The target is a Velvet domain-containing protein from Podosporaceae.

Target sequence: MSSSRSSRREVQNVVVQVQPPANVSTNSTIYPAITVRASTRWSSSVAYLSAMATLYNSNGDVEYALQGNLNQSPLEIQENAGSGSSSRGIAAYFSFDDLSVSTPGTFYIHISVMGWSQDQSSCEVIGQVTTNYFGVY

Starting minibinder: MKLRDFLRARGYDVTVKEKDGYTYVILRDKDGNPVLTLKKKKGSNIIEIKDSSVSLNLFALVFALAIQ

Modelled complex:
């Protein structure tokens, strides 16, 4: 059944808009590109946003077979949007267009959206989300 | 293969240390020099970053230890 959360779905500030396909072959680029939407608010401590992808196996262990650019800048930022619909609200979109997996198995991808200080000495995890499971053959 | 074993095979050593309610994750190169230090207070979503001279992909793997 669909996204199959409860009928009282908790509002999430980071969502996967484009899921990986159910199956990809080893070393083939995951297509369509996994796309994530983050709803947040600008704060004075955040100079820019990024999203970071990490591969996990079906046991919940981190895998290092994920290839490509694991860190992405926003493809697009929409002002006066996102959760709360205030003048400081934003919606940021991230696309992971060059990912592949070098080993067969069943995996999901965890995505953290982060706000970085100007000097990159700190970051804040704004939200986190996982993709559906997908197979690599 | 565990993440530590993967890092060791590539010439890195990772140390996770808990002190005074903080988690420290320190990545060192084969000469023992820190090349990434992450500091996180328990219950916080803010990570402090020092000595970062690693690729963004290696950063992502080590960062996963800090947020677990």
């Amino acid at each position: 059944m669909s996204s199959s959360r409860s009928s009282r779905r908790e509002v999430q500030n980071v969502v996967v808009q484009v899921q990986p396909p159910a199956n990809v072959s080893t070393n083939s680029t995951i297509y369509p590109a996994i796309t994530v939407r983050a709803s947040t608010r600008w704060s004075s401590s955040v100079a820019y946003l990024s999203a970071m992808a990490t591969l996990y196996n079906s046991n919940g262990d981190v895998e290092y077979a994920l290839q490509g650019n694991l860190n992405q800048s926003p493809l697009e930022i929409q002002e006066n949007a996102g959760s709360g619909s205030s003048s400081r609200g934003i919606a940021a979109y991230f696309s992971f267009d060059d990912l592949s997996v070098s080993t067969p198995g069943t995996f999901y991808i965890h995505i953290s959206v982060m706000g970085w200080s100007q000097d990159q000495s700190s970051c804040e995890v704004i939200g986190q989300v996982t993709t559906n499971y997908f197979g690599v053959y | 293969m565990k993440l530590r074993d993967f890092l060791r095979a590539r010439g890195y050593d990772v140390t996770v240390k808990e002190k005074d309610g903080y988690t420290y994750v320190i990545l060192r190169d084969k000469d023992g020099n820190p090349v990434l230090t992450l500091k996180k207070k328990k219950g916080s979503n803010i990570i402090e970053i020092k000595d970062s001279s690693v690729s963004l992909n290696l950063f992502a793997l080590v960062f996963a230890l800090a947020i677990q």

All structures and binding outcomes here were computed, and none was measured.

Trial 1 made I46M+I49H in the binder. Ile46 had rested against the target's Glu124, while Ile49, on a strand, had packed against target Trp116, Ser122 and Cys123. Predicted binding was far weaker, so the starting design remained the reference. Met46 added target Cys123; His49 kept Trp116 and hydrogen-bonded to the Gln120 backbone but left Ser122 and Cys123. Either mutation could have been responsible.

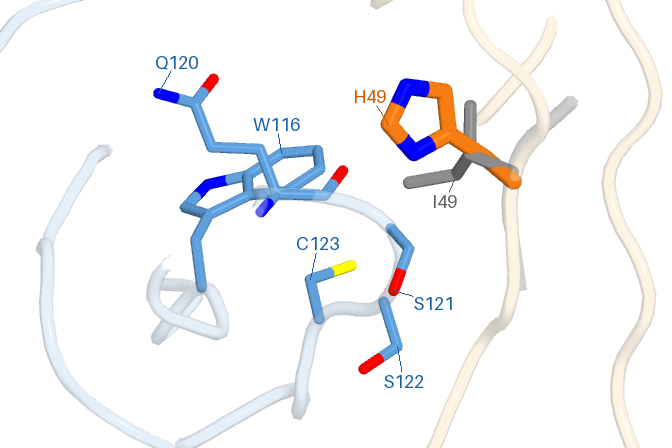
I49H beside Trp116 and Gln120 to Cys123, with the old side chain gray, the new one orange and target residues blue. Throughout, dashed lines are the polar contacts of just the one model drawn; the discussion ignores those that don't recur across predictions.

In trial 2, E48Y+I67S replaced two marginal contacts: Glu48 had grazed target Ser121 and Ser122, and Ile67 had brushed target His110, Ser112 and Gln128. The variant was inferior by the score. Tyr48 packed against Ser122 and Ser67 made no lasting contact, leaving the cause unclear.

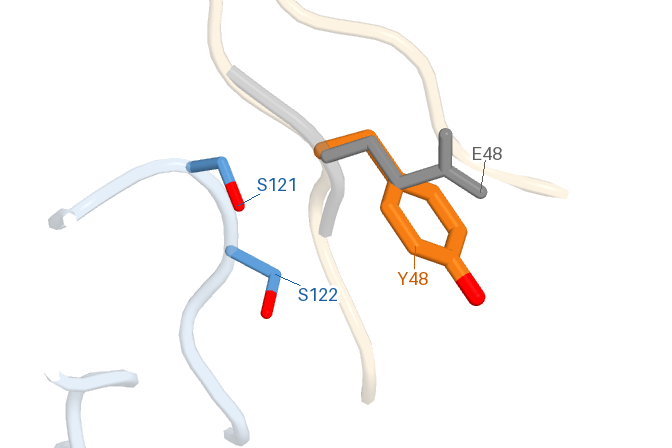
E48Y with target Ser121 and Ser122.

Trial 3 tested K2Y+N57G. Lys2 had only skimmed target Tyr64, whereas Asn57, in the binder's second helix, had hydrogen-bonded to the target backbone at Gly68 and Leu70. Predicted binding weakened. Tyr2 stayed peripheral and Gly57 lost those bonds. Removing that anchor, with glycine's poor helix propensity, was the likely cost.

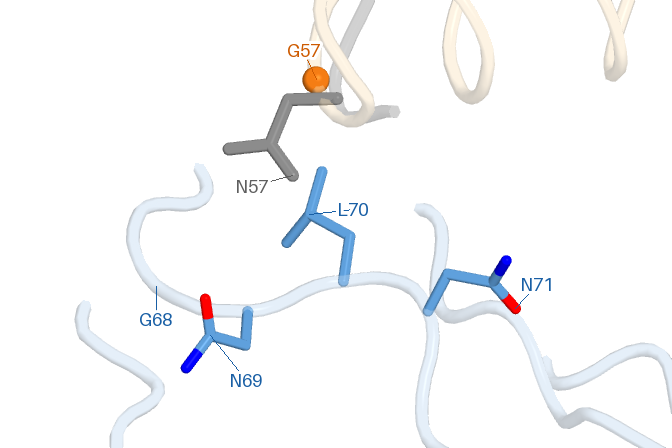
N57G with target Gly68 to Asn71.

I49K+F59W, in trial 4, changed Ile49 and Phe59, which had both touched target Trp116, with Phe59 also against Met52. This pair was greatly inferior by the score. Both new residues retained Trp116, but Lys49 lost Ser122 and Cys123, and Trp59 lost Met52. A charge and a larger ring may have fitted this greasy patch poorly.

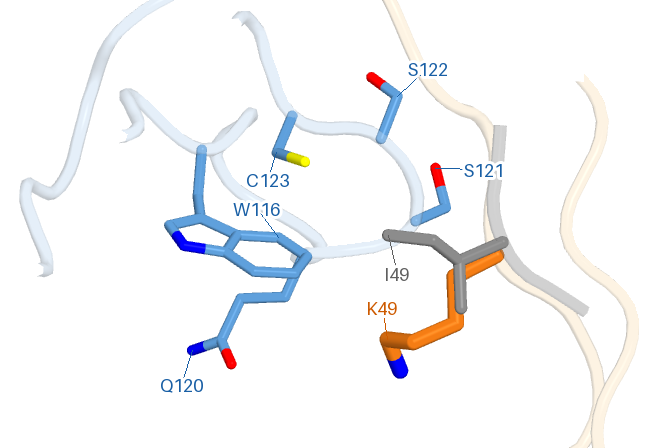
I49K with target Trp116 and Gln120 to Cys123.

Trial 5 was I47H+L61F. Ile47 had paired through its backbone with target Cys123, and Leu61 had leaned on target Tyr64. Predicted binding was about the same, and the reference stayed. His47 preserved the pairing, plausibly because it needed only main-chain atoms, while Phe61 added target Leu70 without evident benefit.

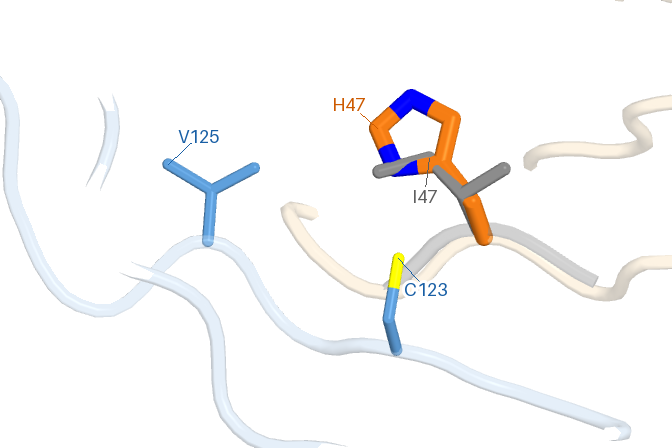
I47H with target Cys123 and Val125.

Trial 6 introduced A60V+L61Q in the second helix, where Ala60 had faced target Met52 and Leu70, and Leu61 target Tyr64. Superior by the score, this became the reference. Val60 kept alanine's partners, perhaps filling the hydrophobic space better, and Gln61 touched both Tyr64 and Leu70. The binder's N-terminus also shifted, with Met1 bonding to target Glu63 and Lys2 meeting target Asp61. Neither mutation could be credited alone.

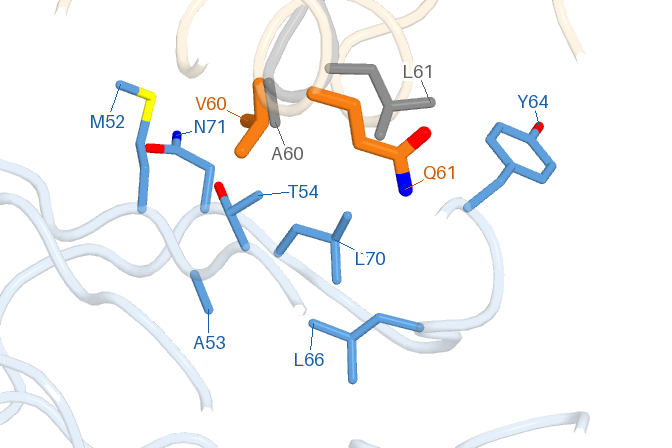
A60V+L61Q with target Met52, Thr54, Tyr64, Leu70 and Asn71.

Trial 7 applied I49V+Q61L. Ile49 had been lying against target Trp116, Ser121 and Ser122, and Gln61 against target Tyr64 and Leu70. The score showed little difference, so neither mutation was kept. Val49 retained Trp116 and a backbone bond to Ser121; Leu61 only grazed target Glu63, and the recent N-terminal contacts disappeared. Unless the effects cancelled, Gln61 was not essential.

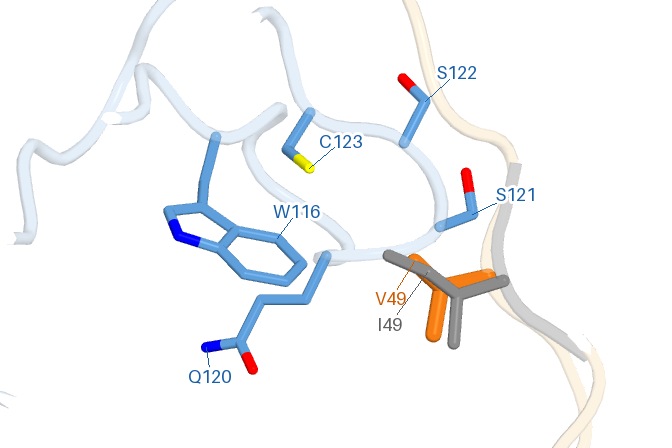
I49V with target Trp116 and Gln120 to Cys123.

For trial 8 the mutations were N45Y+V60S. Asn45 had packed against target Glu124 and paired with the Val125 backbone, while Val60 had covered target Met52 and Leu70. Predicted binding became much weaker. Tyr45 lost Glu124, and Ser60 exchanged Leu70 for a hydrogen bond to target Asn71. A small hydroxyl was probably a poor substitute for hydrophobic packing, though Tyr45 may have contributed.

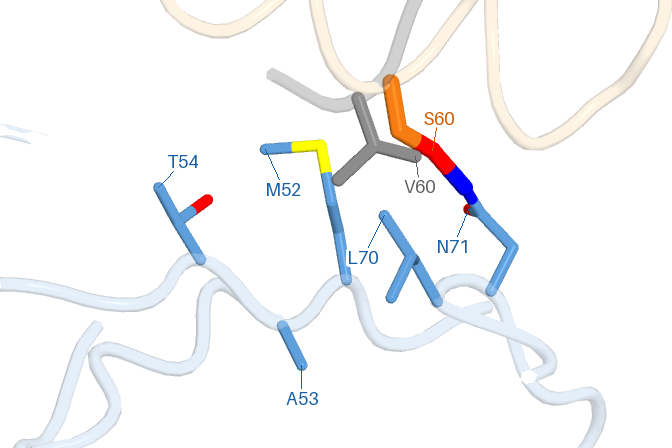
V60S with target Met52, Leu70 and Asn71.

Trial 9 combined I46M+I49L, altering the residues against target Glu124 and Trp116, respectively. By the score it was far inferior. Yet Leu49 kept isoleucine's partners and Met46 added target Cys123, so contacts did not explain the drop. I46M, shared with trial 1, was a suspect, although it was never tested alone.

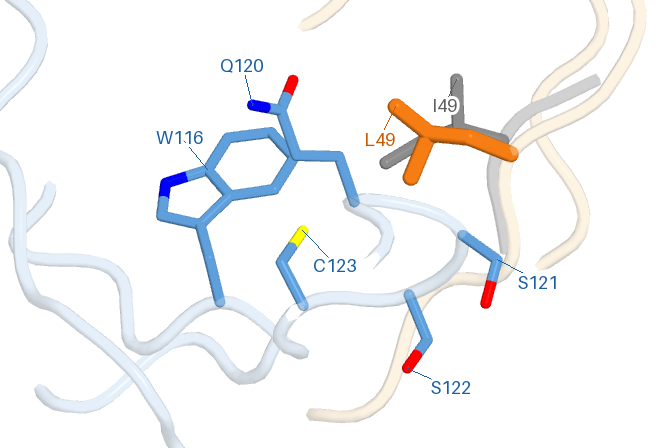
I49L with target Trp116 and Gln120 to Cys123.

Trial 10 tried K2R+V60L. Lys2 had formed a salt bridge with target Asp61, and Val60 had sat against target Met52 and Leu70. The prediction was for much weaker binding. Arg2 preserved the bridge and Leu60 reached target Asn71, but the binder's Asn57 lost its bonds to the target backbone. Leucine's extra length may have pushed the helix out of place.

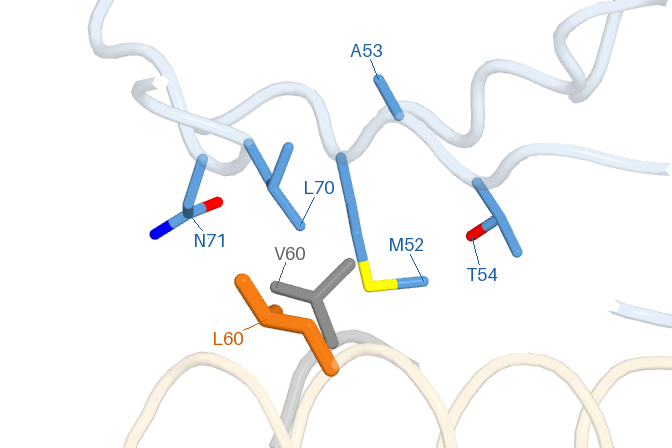
V60L with target Met52, Leu70 and Asn71.

With A64Y+Q68W, trial 11 enlarged Ala64, which had touched target Thr54, and Gln68, which had skimmed target Tyr56, Gly60 and Val62. The result was markedly inferior by the score. Tyr64 of the binder made new contacts with target Met52, His110 and Ser112, but Trp68 found no stable partner and several N-terminal contacts vanished. The added bulk may have disturbed the binder's seating.

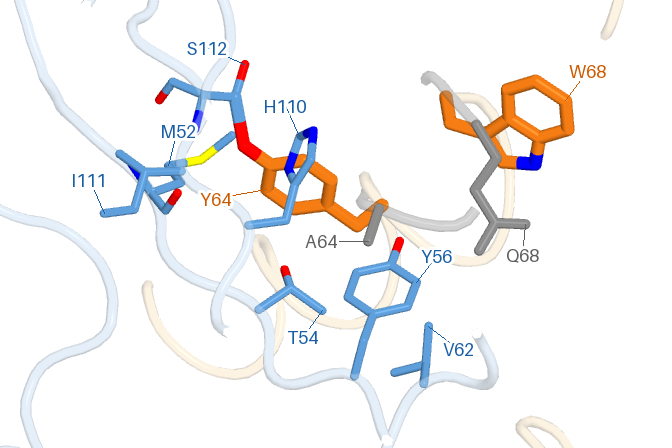
A64Y+Q68W with target Met52, Thr54, Tyr56, His110 and Ser112.

Trial 12 paired N45V+Q68W, replacing Asn45 beside target Glu124 and Val125, and the loosely engaged Gln68. Predicted binding was far weaker, and the complex could not be modelled reliably enough to read contacts. Both positions had featured in earlier large losses, so blame remained unresolved.

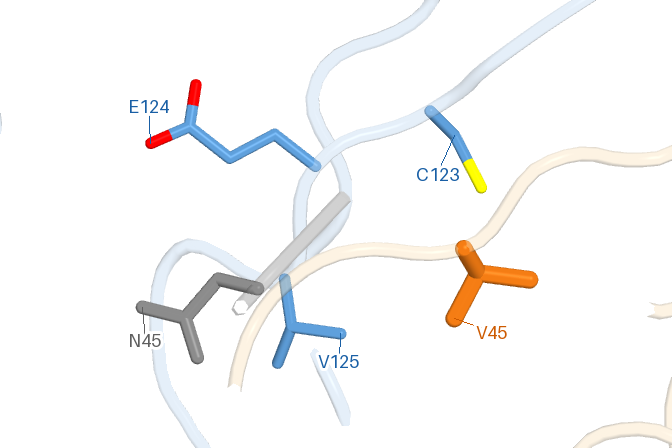
N45V, overlaid on the earlier design's pose, with target Cys123 to Val125.

K2L+I49V made up trial 13. Lys2 had supplied the salt bridge to target Asp61, and Ile49 had contacted target Trp116, Ser121 and Ser122. Predicted binding was stronger, and both mutations entered the reference. Leu2 packed against Asp61 without a charge pair, while Val49 kept Trp116 and the Ser121 backbone bond. The bridge appeared dispensable, but the contacts offered no clear reason for the gain.

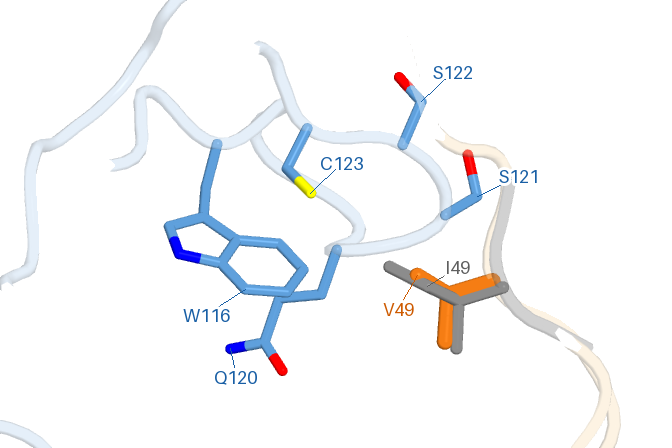
I49V with target Trp116 and Gln120 to Cys123.

Trial 14 examined L2V+V49Q, where Leu2 had touched target Asp61 and Val49 target Trp116. The score was essentially level, leaving the reference in place. Val2 still met Asp61. Gln49 left Trp116 but bonded to the target backbone at Gln120 and Ser121, suggesting that this position could accommodate a neutral polar residue.

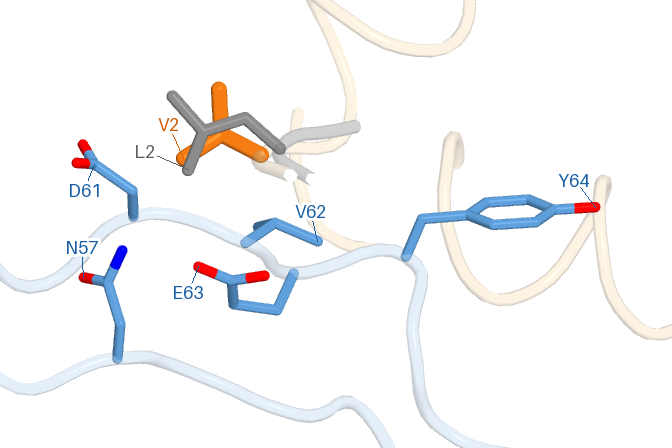
L2V with target Asn57 and Asp61 to Tyr64.

In trial 15 came V49I+I67L. Val49 had rested on target Trp116, and Ile67 had lightly brushed target His110, Ser112, Val125 and Gln128. Predicted binding hardly moved, and the reference stood. Ile49 regained packing with target Ser121 and Ser122, and Leu67 settled against Gln128. Together with trial 7, this suggested that valine and isoleucine were roughly interchangeable at position 49.

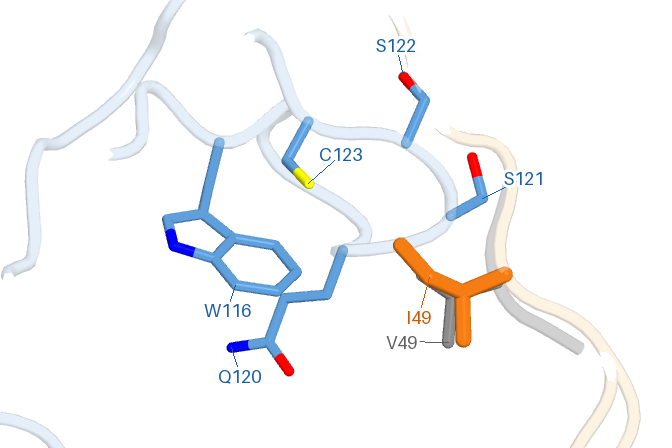
V49I with target Trp116 and Gln120 to Cys123.

Trial 16 brought L56D+I67Y. Leu56 had packed against target Asn71, while Ile67 had been at the interface's fringe. The variant proved superior by the score and took over as the reference. Asp56 stayed against Asn71, and Tyr67 had no persistent target contact. The binder's Asn57 recovered a bond to target Leu70, and its Val60 and Phe63 reached target Asn71 and Val125, respectively, though some contacts elsewhere were lost. Aspartate may have suited its polar neighbour and the start of the helix, but its effect was not isolated.

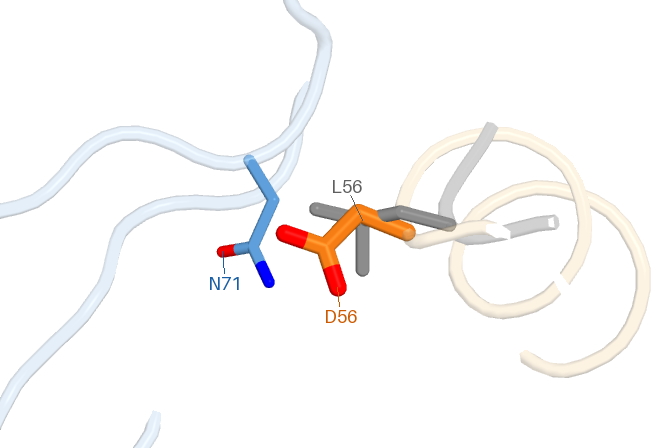
L56D with target Asn71.

Trial 17 was L2S+F6Y. Leu2 had lain against target Asp61, and Phe6, in the first helix, against target Tyr64. Predicted binding came out weaker. Tyr6 kept its partner, but Ser2 left Asp61, and the binder's Met1 and Leu3 lost backbone bonds to the target's Val62 to Tyr64 loop. A loosened N-terminus was a plausible cause.

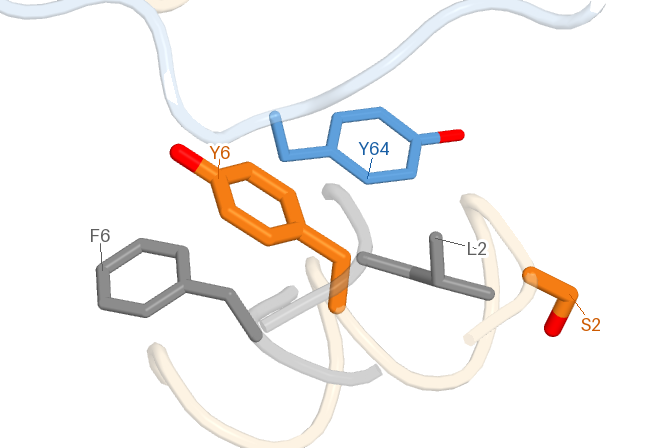
L2S+F6Y with target Tyr64, the old binder overlaid on the new pose.

The best design overall came from trial 16 and carried K2L+I49V+L56D+A60V+L61Q+I67Y. It was far superior to the start by the score, with a confidently predicted interface.

Final sequence: MLLRDFLRARGYDVTVKEKDGYTYVILRDKDGNPVLTLKKKKGSNIIEVKDSSVSDNLFVQVFALAYQ

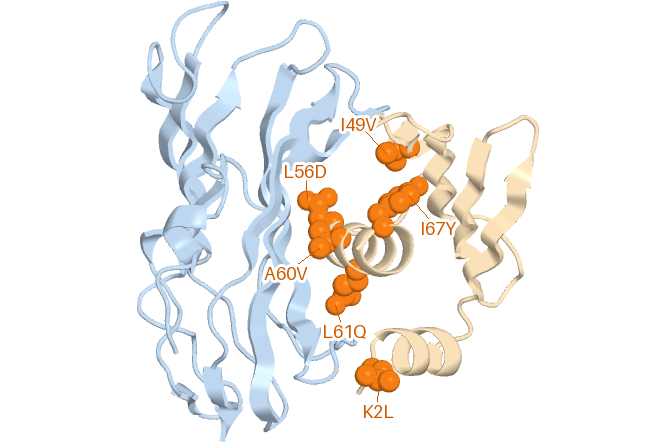
The final complex, with the target pale blue, the binder pale orange and changed side chains as orange spheres.

For this target, the predictions favored a binder helix laid over the hydrophobic surface around target Met52, Leu70, Met114 and Trp116. On the binder, that meant phenylalanine at 59 and 63, compact valine at 60 and small alanine at 64, with Asp56 beside target Asn71 and Asn57 bonding to the target backbone. Alongside, binder positions 47 and 49 paired as a strand with target Cys123 and Ser121, with valine, isoleucine or glutamine acceptable at 49. The binder's N-terminus held the target's Asp61 to Tyr64 loop through backbone bonds, Leu3, Phe6 and an aliphatic residue at 2.

Since mutations always came in pairs, the cautions are tentative. The predictions disfavored replacing the binder's Asn45 or Asn57, serine or leucine at 60, methionine at 46, histidine, lysine or leucine at 49, and bulkier aromatics at 59, 64 or 68. Extra contacts alone did not reliably bring stronger predicted binding.